# Pairing a minibinder with the strands of a cyanobacterial cytoskeletal protein

A methionine sits at the heart of this site, offering its flexible, oily side chain from one of two strands joined by a short loop. The target is a polymer-forming cytoskeletal protein from Cyanophyceae, and the binder is a 63-residue miniprotein. Every structure and binding outcome here comes from a model, and none has been measured.

Target sequence: MFRRRQGEPNRFTYVGSGSHFQGDLKVDGSLRLDGAVFGEVMINGDVEIAADGAIEGPELSGHNIIIHGTVKARVVATGKLSLSRTARVEGDITATALDMEAGAFYVGHITTAQPQALPGTQPSLSLAGTQRVPPNGLGSKGSSF

Starting binder: PPPPIEIIRFKFDGVDVEIELANPNEPYGIRPERDDDGNRVVEVFDPKTGRPLENVTVTFRPQ

This is the structural model for those sequences.
């Protein structure tokens, strides 16, 4: 019920812009990260990493994870992982579901916790209305990182 | 016998995307984009060379 949210343990953690944290971060609750963390980030709850936020370390784990910024780590989401337009992610992803917006940039290997059960559909070429991506490099308009 | 195929699934702005790859053990790059007309485009590239990966199929499946 909405009214019980006031009385929930206040497990909101905010790492502000300009912060530099070196070490392991463990939170039983939610995390908003606007600064930089160098180390393992283990969140038992939801995570939002702002566009200027950054994580570099062995692992970022959480339930629902929204990334607008830079993550160089293995990412483990027990729920949904969302990469927004400004996201830059390098590392292996394990997630129940993955959303990506236009502009997101990912390098690594993706494993979903629930492999999609469409194994007999590879001859679905008859969906000619589906646009395939030709091999191309979009010009130099990528992110400047 | 066909080579091993990995299938990657994600949602791109609410539309299911399926990427079929012939070499599942190597890292790959993924860059979802929109073209000048607003159409969804998914670029799949080799992060070592920056060139498009070969033998990749990208399919959009409306849900």

Residues numbered above 63 belong to the target. The binder's first strand makes backbone hydrogen bonds with target Leu98 and Met100, the central methionine, while its third strand pairs with Gly103, Tyr106 and Gly108. Each mutant is built from and compared with the parent, the best design so far.

## Phe10 to Leu, Tyr28 to Ser, Arg31 to Asn, Pro47 to Leu

This mutant underperforms badly in silico, and the model cannot place it reliably. In the parent, Phe10 rests on target Leu98 and Met100, Tyr28 on His109 and Ile110, Arg31 on Phe105, and Pro47 on Val107. Removing two aromatic rings probably strips away too much packing.

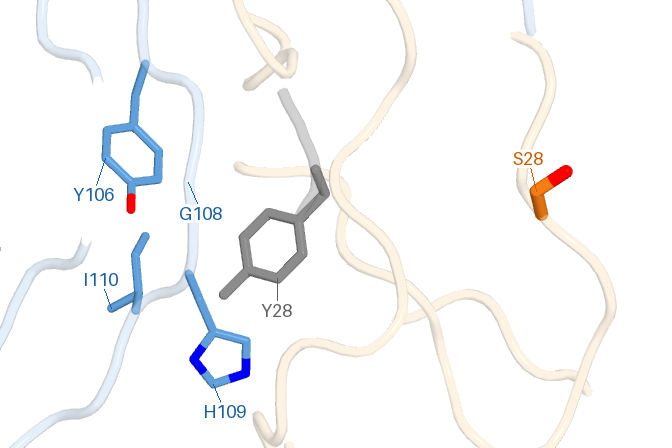
Tyr28 to Ser beside target Gly108, His109 and Ile110, with the old side chain gray, the new one orange and target residues blue. Only one of the repeated predictions is pictured each time, with dashes for its possible hydrogen bonds; the discussion ignores those that don't recur across predictions.

## Phe12 to His, Asn23 to Gln, Glu43 to Tyr

Predicted affinity holds steady, so the parent stays. His12, another flat ring, keeps the contact with target Ala102, while positions 23 and 43 remain off the interface. A shifted pose adds contacts at Asp99 and Ala102 without evident benefit.

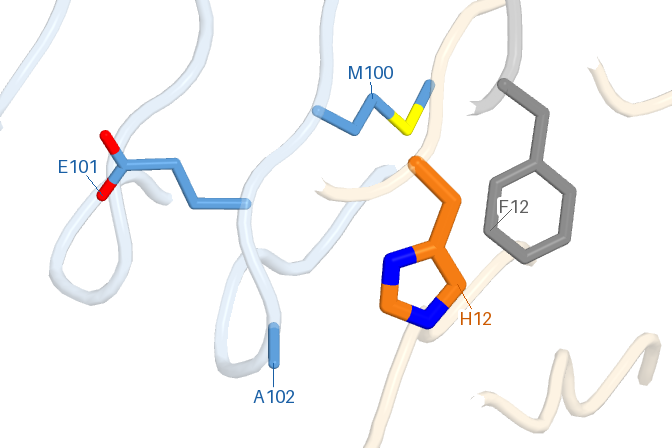
Phe12 to His near target Met100, Glu101 and Ala102.

## Glu6 to Asp, Arg9 to Met, Asp13 to Asn, Pro24 to Phe

These substitutions are predicted to weaken binding. The shorter Asp6 loses a hydrogen bond to target His109, and position 24 loses its backbone bond to the same residue, which may explain the decline. Met9 and Asn13 only graze the target.

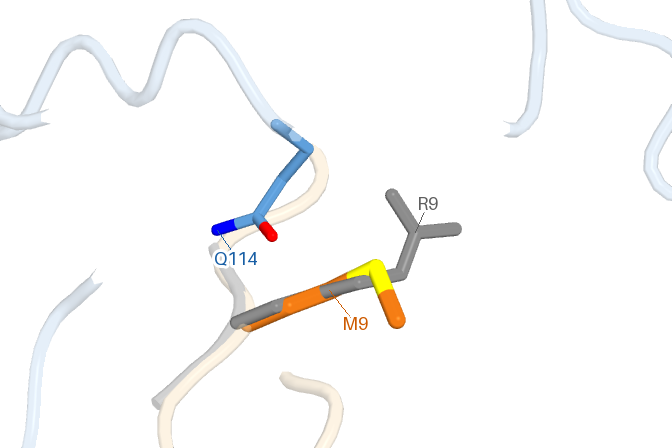
Arg9 to Met near target Gln114.

## Ile30 to Glu, Glu33 to Ile, Pro47 to Ala

Predicted affinity decreases sharply, and no dependable pose emerges. Ile30 lies against target Met100 and Tyr106 in the parent, so glutamate would put a charge in greasy surroundings. That is the likeliest problem, although Ala47 also offers Val107 less surface.

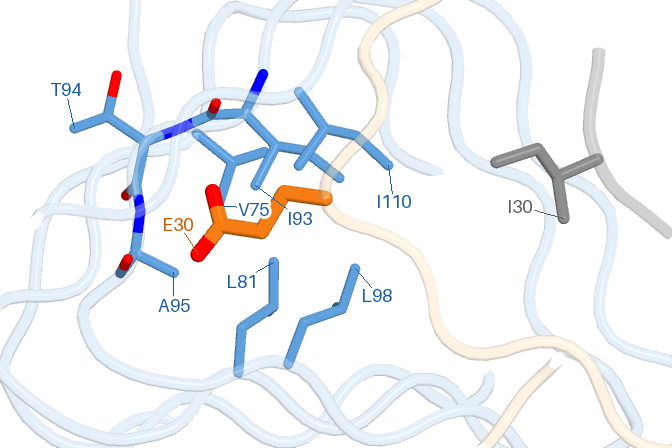
Ile30 to Glu with target Leu81, Leu98 and Ile110.

## Asp13 to Glu, Glu43 to His, Phe60 to Ile

This mutant outperforms in silico and becomes the parent. Asp13 only brushes the target loop, whereas Glu13, one carbon longer, pairs backbones with Met100, leans on Glu101 and hydrogen-bonds to the Ala102 backbone. Positions 43 and 60 make no lasting contact, making Glu13 the probable, though unisolated, contributor.

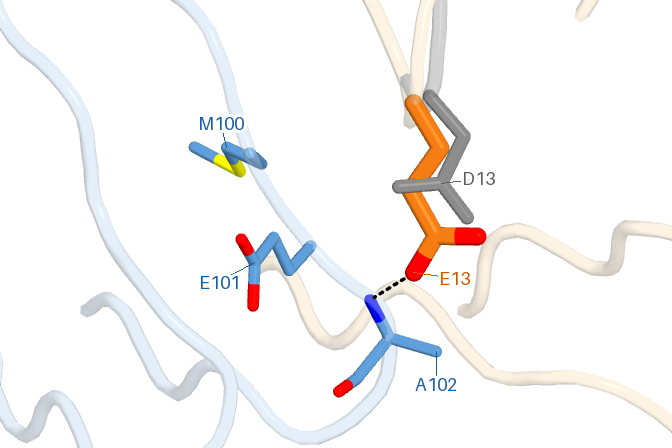
Asp13 to Glu beside target Met100, Glu101 and Ala102.

## Glu13 to Asp, Pro32 to Ala, Val41 to Leu, His43 to Tyr

A large decrease in predicted affinity follows. Asp13 keeps the backbone bond to target Met100 but loses Glu101 and Ala102, suggesting that reach matters here. Ala32 trades packing against Ala104 for a backbone bond and gives up proline's rigidity. Positions 41 and 43 stay clear of the target.

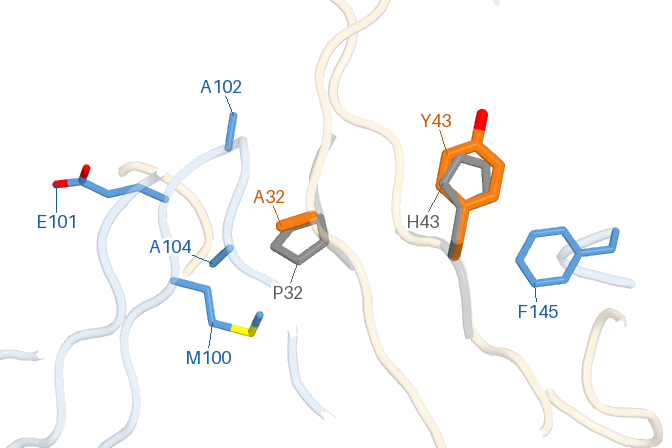
Pro32 to Ala and His43 to Tyr, with target Met100, Ala102 and Ala104.

## Phe12 to Met, Asn25 to Tyr, Phe45 to Met

The mutant underperforms in silico. Phe12 now spans target Glu101 and Ala102, and Phe45 spans Phe105 and Val107, but the methionines keep only Ala102 and Phe105, respectively. Broad rings seem to cover these patches better than slender chains. Tyr25 finds no partner.

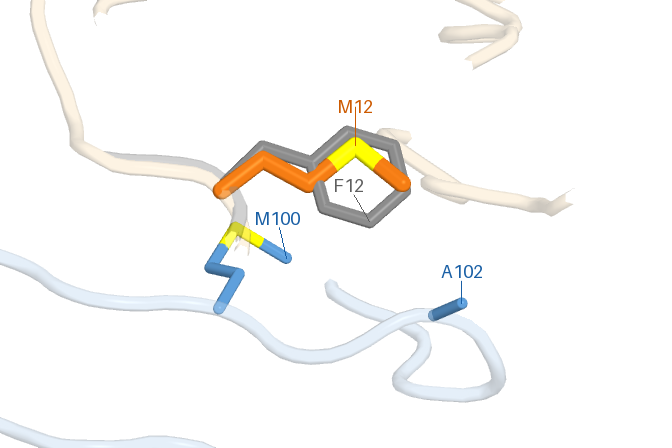
Phe12 to Met near target Met100 and Ala102.

## Asn25 to Asp, Arg31 to Phe

Predicted binding is essentially unchanged, and neither substitution is kept. Phe31 takes over arginine's contact with target Phe105 and adds Gly103, while Pro32 slips off Ala104. Asp25 stays out of contact.

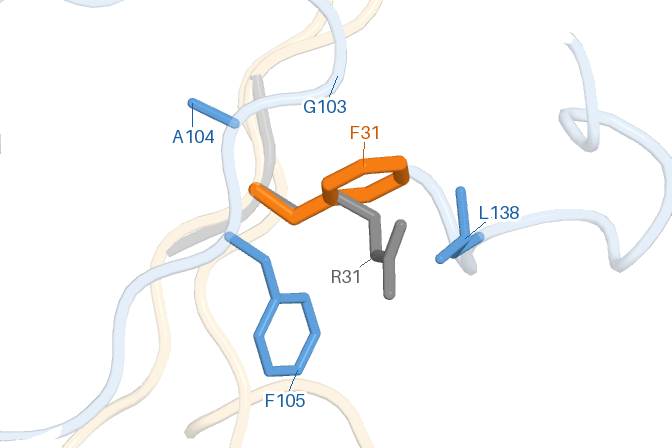
Arg31 to Phe beside target Gly103, Ala104 and Phe105.

## Lys11 to Asp, Arg31 to Gln, Arg34 to Leu, Phe45 to Gln

This set is predicted to weaken binding greatly. Asp11 preserves the strand pairing but puts a negative charge beside target Asp99, a likely repulsion. Gln45 loses Val107 and scarcely reaches Phe105, and Glu13 loses its backbone bond to Met100. Gln31 still meets Phe105 and Leu34 settles on Ala102, apparently without compensating.

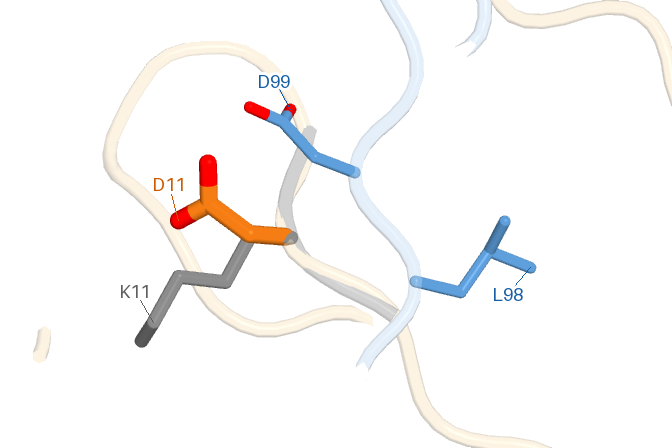
Lys11 to Asp near target Leu98 and Asp99.

## Glu6 to Asp, Arg9 to Gln, Glu13 to Leu, Arg31 to Gln

Predicted affinity decreases steeply. Leucine's side chain cannot hydrogen-bond, and Leu13 gives up Glu13's hold on the target loop, merely skimming Met100. The other three positions change their contacts little, which points to position 13.

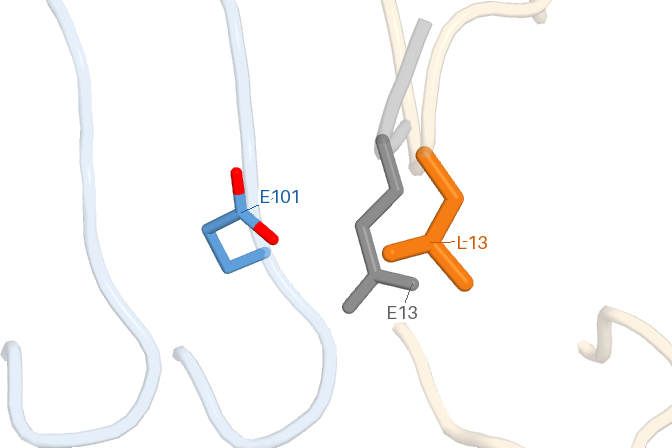
Glu13 to Leu near target Glu101.

## Glu6 to Gln, Ile8 to Leu, Tyr28 to Arg, Pro32 to Met

In silico, this mutant underperforms by a wide margin and has no trustworthy pose. Ile8 and Tyr28 both cover target Ile110 in the parent, and Pro32 fits against Met100 and Ala104. Reshaping all three, with a charge arriving at position 28, plausibly disrupts the nonpolar fit.

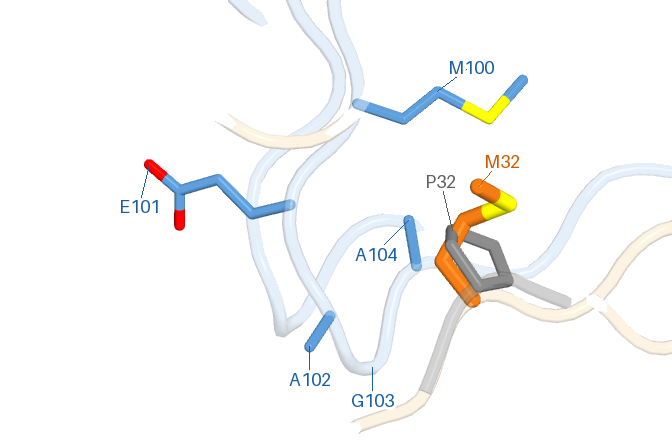
Pro32 to Met beside target Met100, Gly103 and Ala104.

## Lys11 to Arg, Asn25 to Asp, Arg31 to Phe

The mutant ties with the parent in silico and is set aside. Arg11 retains both the positive charge and the backbone bonds to target Leu98 and Met100. Asp25 just reaches His109, and Phe31 again gains Gly103 as Pro32 loses Ala104.

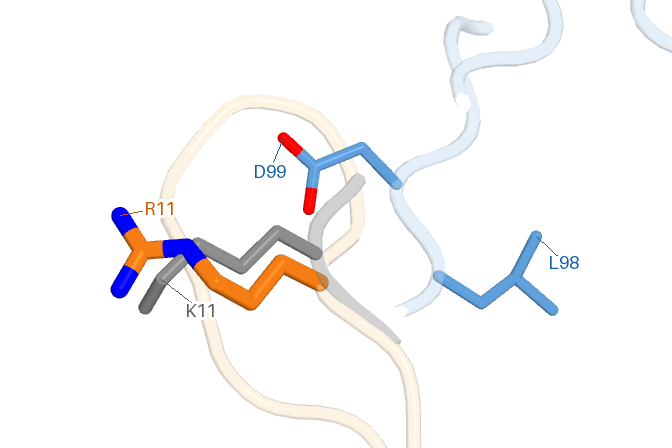
Lys11 to Arg near target Leu98 and Asp99.

## Glu13 to Leu, Glu26 to Ser, Tyr28 to Asn, Ile30 to Trp

Predicted affinity decreases drastically, and the pose is uncertain. Leu13 cannot make side-chain hydrogen bonds with the target loop, Asn28 offers Ile110 little nonpolar surface, and Trp30 may be too bulky beside Met100 and Tyr106. Any of these could be responsible.

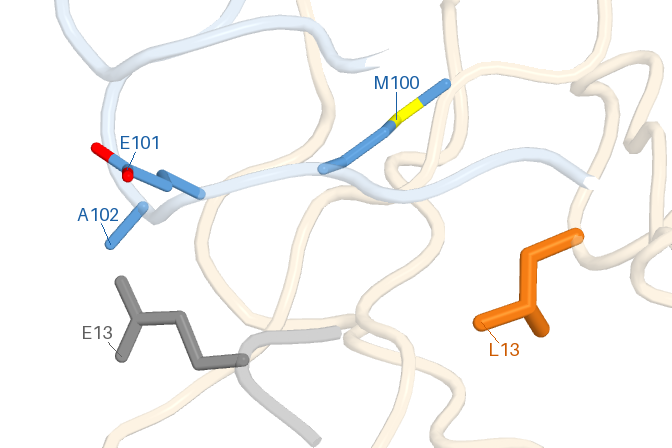
Glu13 to Leu beside target Met100, Glu101 and Ala102.

## Ile8 to Phe, Pro24 to Ile, Tyr28 to His, Arg31 to Asp

These substitutions are predicted to weaken binding severely, leaving no credible pose. Both residues covering target Ile110 change, with Phe8 bulkier and His28 smaller and more polar. A ring at position 28 is not enough in this combination, though the other changes cloud that reading.

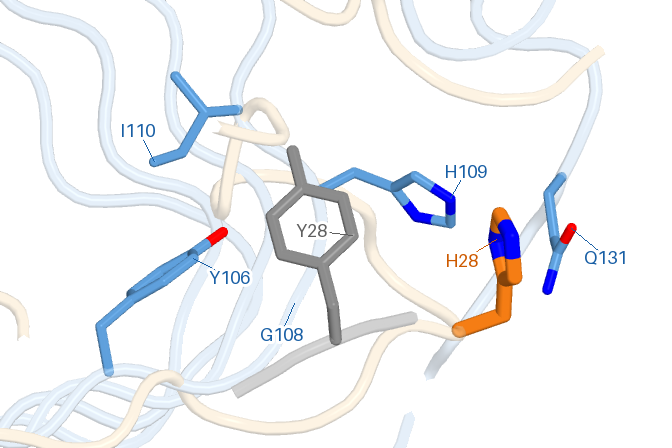
Tyr28 to His with target Gly108, His109 and Ile110.

## Asn25 to Arg, Tyr28 to Ile, Phe45 to Asp

The mutant underperforms heavily in silico. Ile28 keeps the backbone pairing with target Gly108 but loses His109 and Ile110, while Asp45 leaves Phe105 and Val107 entirely. A backbone bond to His109 moves from position 24 to Arg25. Strand pairing apparently needs support from side-chain packing.

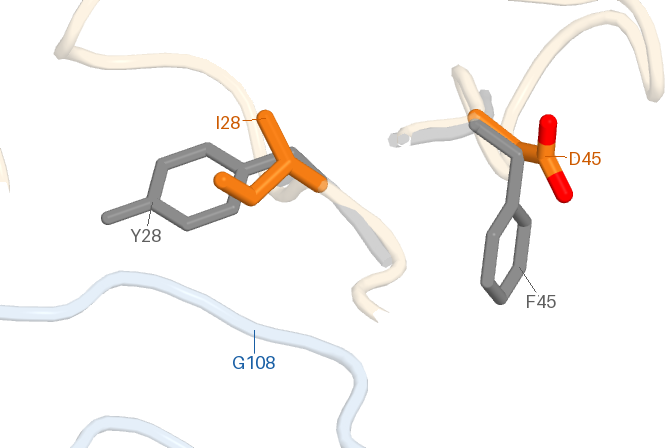
Tyr28 to Ile and Phe45 to Asp, with target Gly108.

## Pro1 to Gly, Lys11 to Arg, Pro24 to Ser, Asn25 to Asp

Predicted affinity increases, and all four substitutions carry forward. Arg11 and Ser24 keep their predecessors' backbone bonds, Asp25 adds one to target His109, and Phe12 loses Glu101. Gly1 makes no contact. Arg11 and Asp25 brought no gain earlier alongside Phe31, so Ser24 may help by letting the binder's loop adjust.

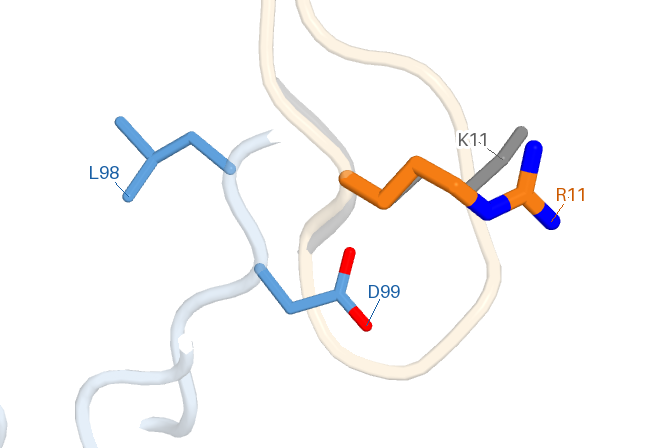
Lys11 to Arg beside target Leu98 and Asp99.

## Ile30 to Val, Pro32 to Val, Pro47 to Asp, Arg61 to Phe

Here predicted affinity decreases substantially, although most contacts survive. Val30 still meets target Met100 and Tyr106, and Asp47 still meets Val107. Val32 swaps packing on Ala104 for a backbone bond, and Phe61 loses a hydrogen bond to Ser126. The contacts hardly explain so large a drop, but losing two rigid prolines and putting a charge against Val107 may contribute.

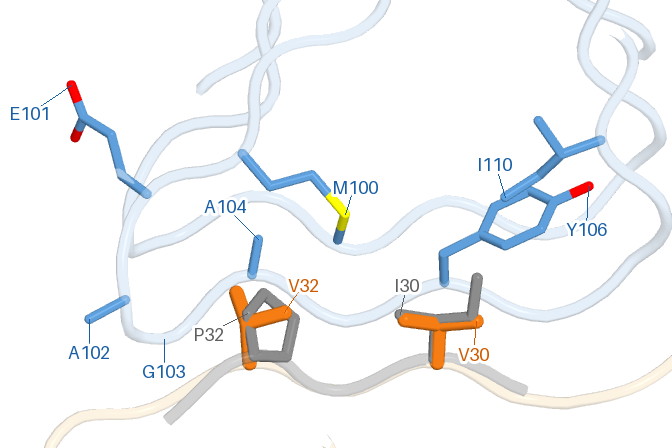
Pro32 to Val and Ile30 to Val, with target Met100, Ala104 and Tyr106.

## Val15 to Ala, Asn23 to Lys

This pair is predicted to strengthen binding, giving a new parent. Neither position touches the target steadily, before or after. The pose shifts and Phe12 regains Glu101, so the benefit may be indirect, but the contacts leave its cause open.

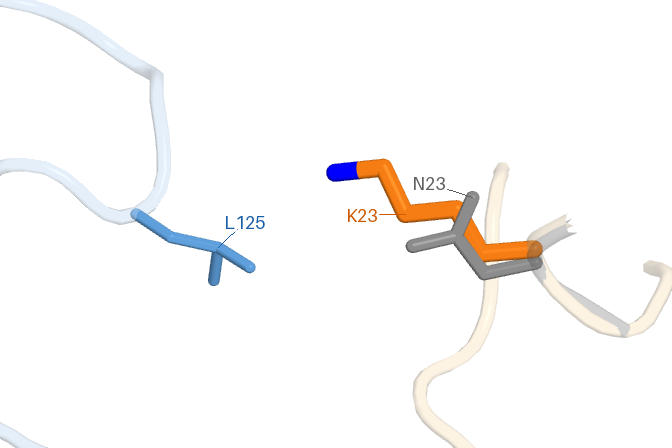
Asn23 to Lys with target Leu125.

## Glu26 to Lys, Arg31 to Glu, Asp35 to Glu

Predicted affinity stays level, and the parent is retained. Despite their reversed charges, Lys26 keeps the backbone bond to target His109 and Glu31 still lies on Phe105. Glu35 gains a salt bridge with Arg132 and Pro32 loses Ala104, with no net effect.

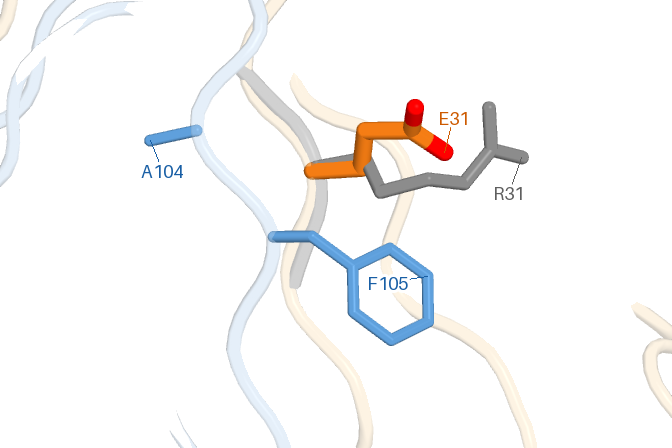
Arg31 to Glu beside target Ala104 and Phe105.

## What this target wants from a binder

The best design is the Val15 to Ala, Asn23 to Lys mutant, which also inherits Gly1, Arg11, Glu13, Ser24, Asp25, His43 and Ile60. It far outperforms the starting binder in silico, with a confidently modelled interface.

Final binder: GPPPIEIIRFRFEGADVEIELAKSDEPYGIRPERDDDGNRVVHVFDPKTGRPLENVTVTIRPQ

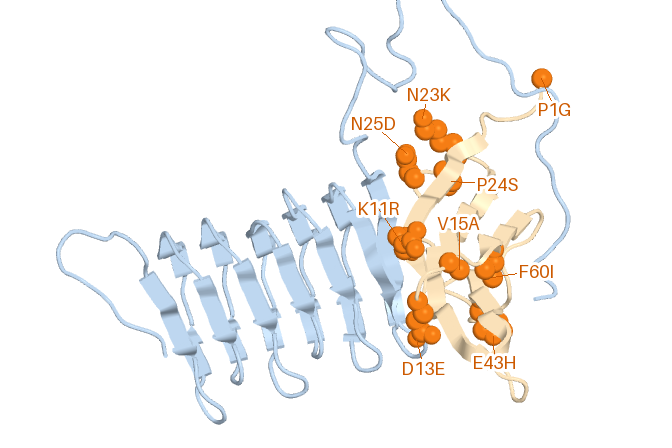
The final complex, with the target pale blue, the binder pale orange and side chains that differ from the start as orange spheres.

The predictions favor backbone pairing with both target strands, through binder positions 11, 13, 28, 30 and 32, supported by nonpolar packing. Ile8 and Tyr28 cover target Ile110, while Phe10, Ile30 and compact Pro32 gather around Met100. Phe45 and Pro47 cover the Phe105 and Val107 patch. At the target loop, the models favor a ring at position 12 and the reach and hydrogen bonding of glutamate at 13. Position 11 suits lysine or arginine, and positions 26 and 31 appear tolerant of either charge.

Because substitutions always came in groups, single-position preferences remain inferences. Even so, the predictions argue against an acid beside target Asp99, charges at binder positions 30, 45 or 47, and replacing Glu13, Tyr28, Pro32 or Phe45.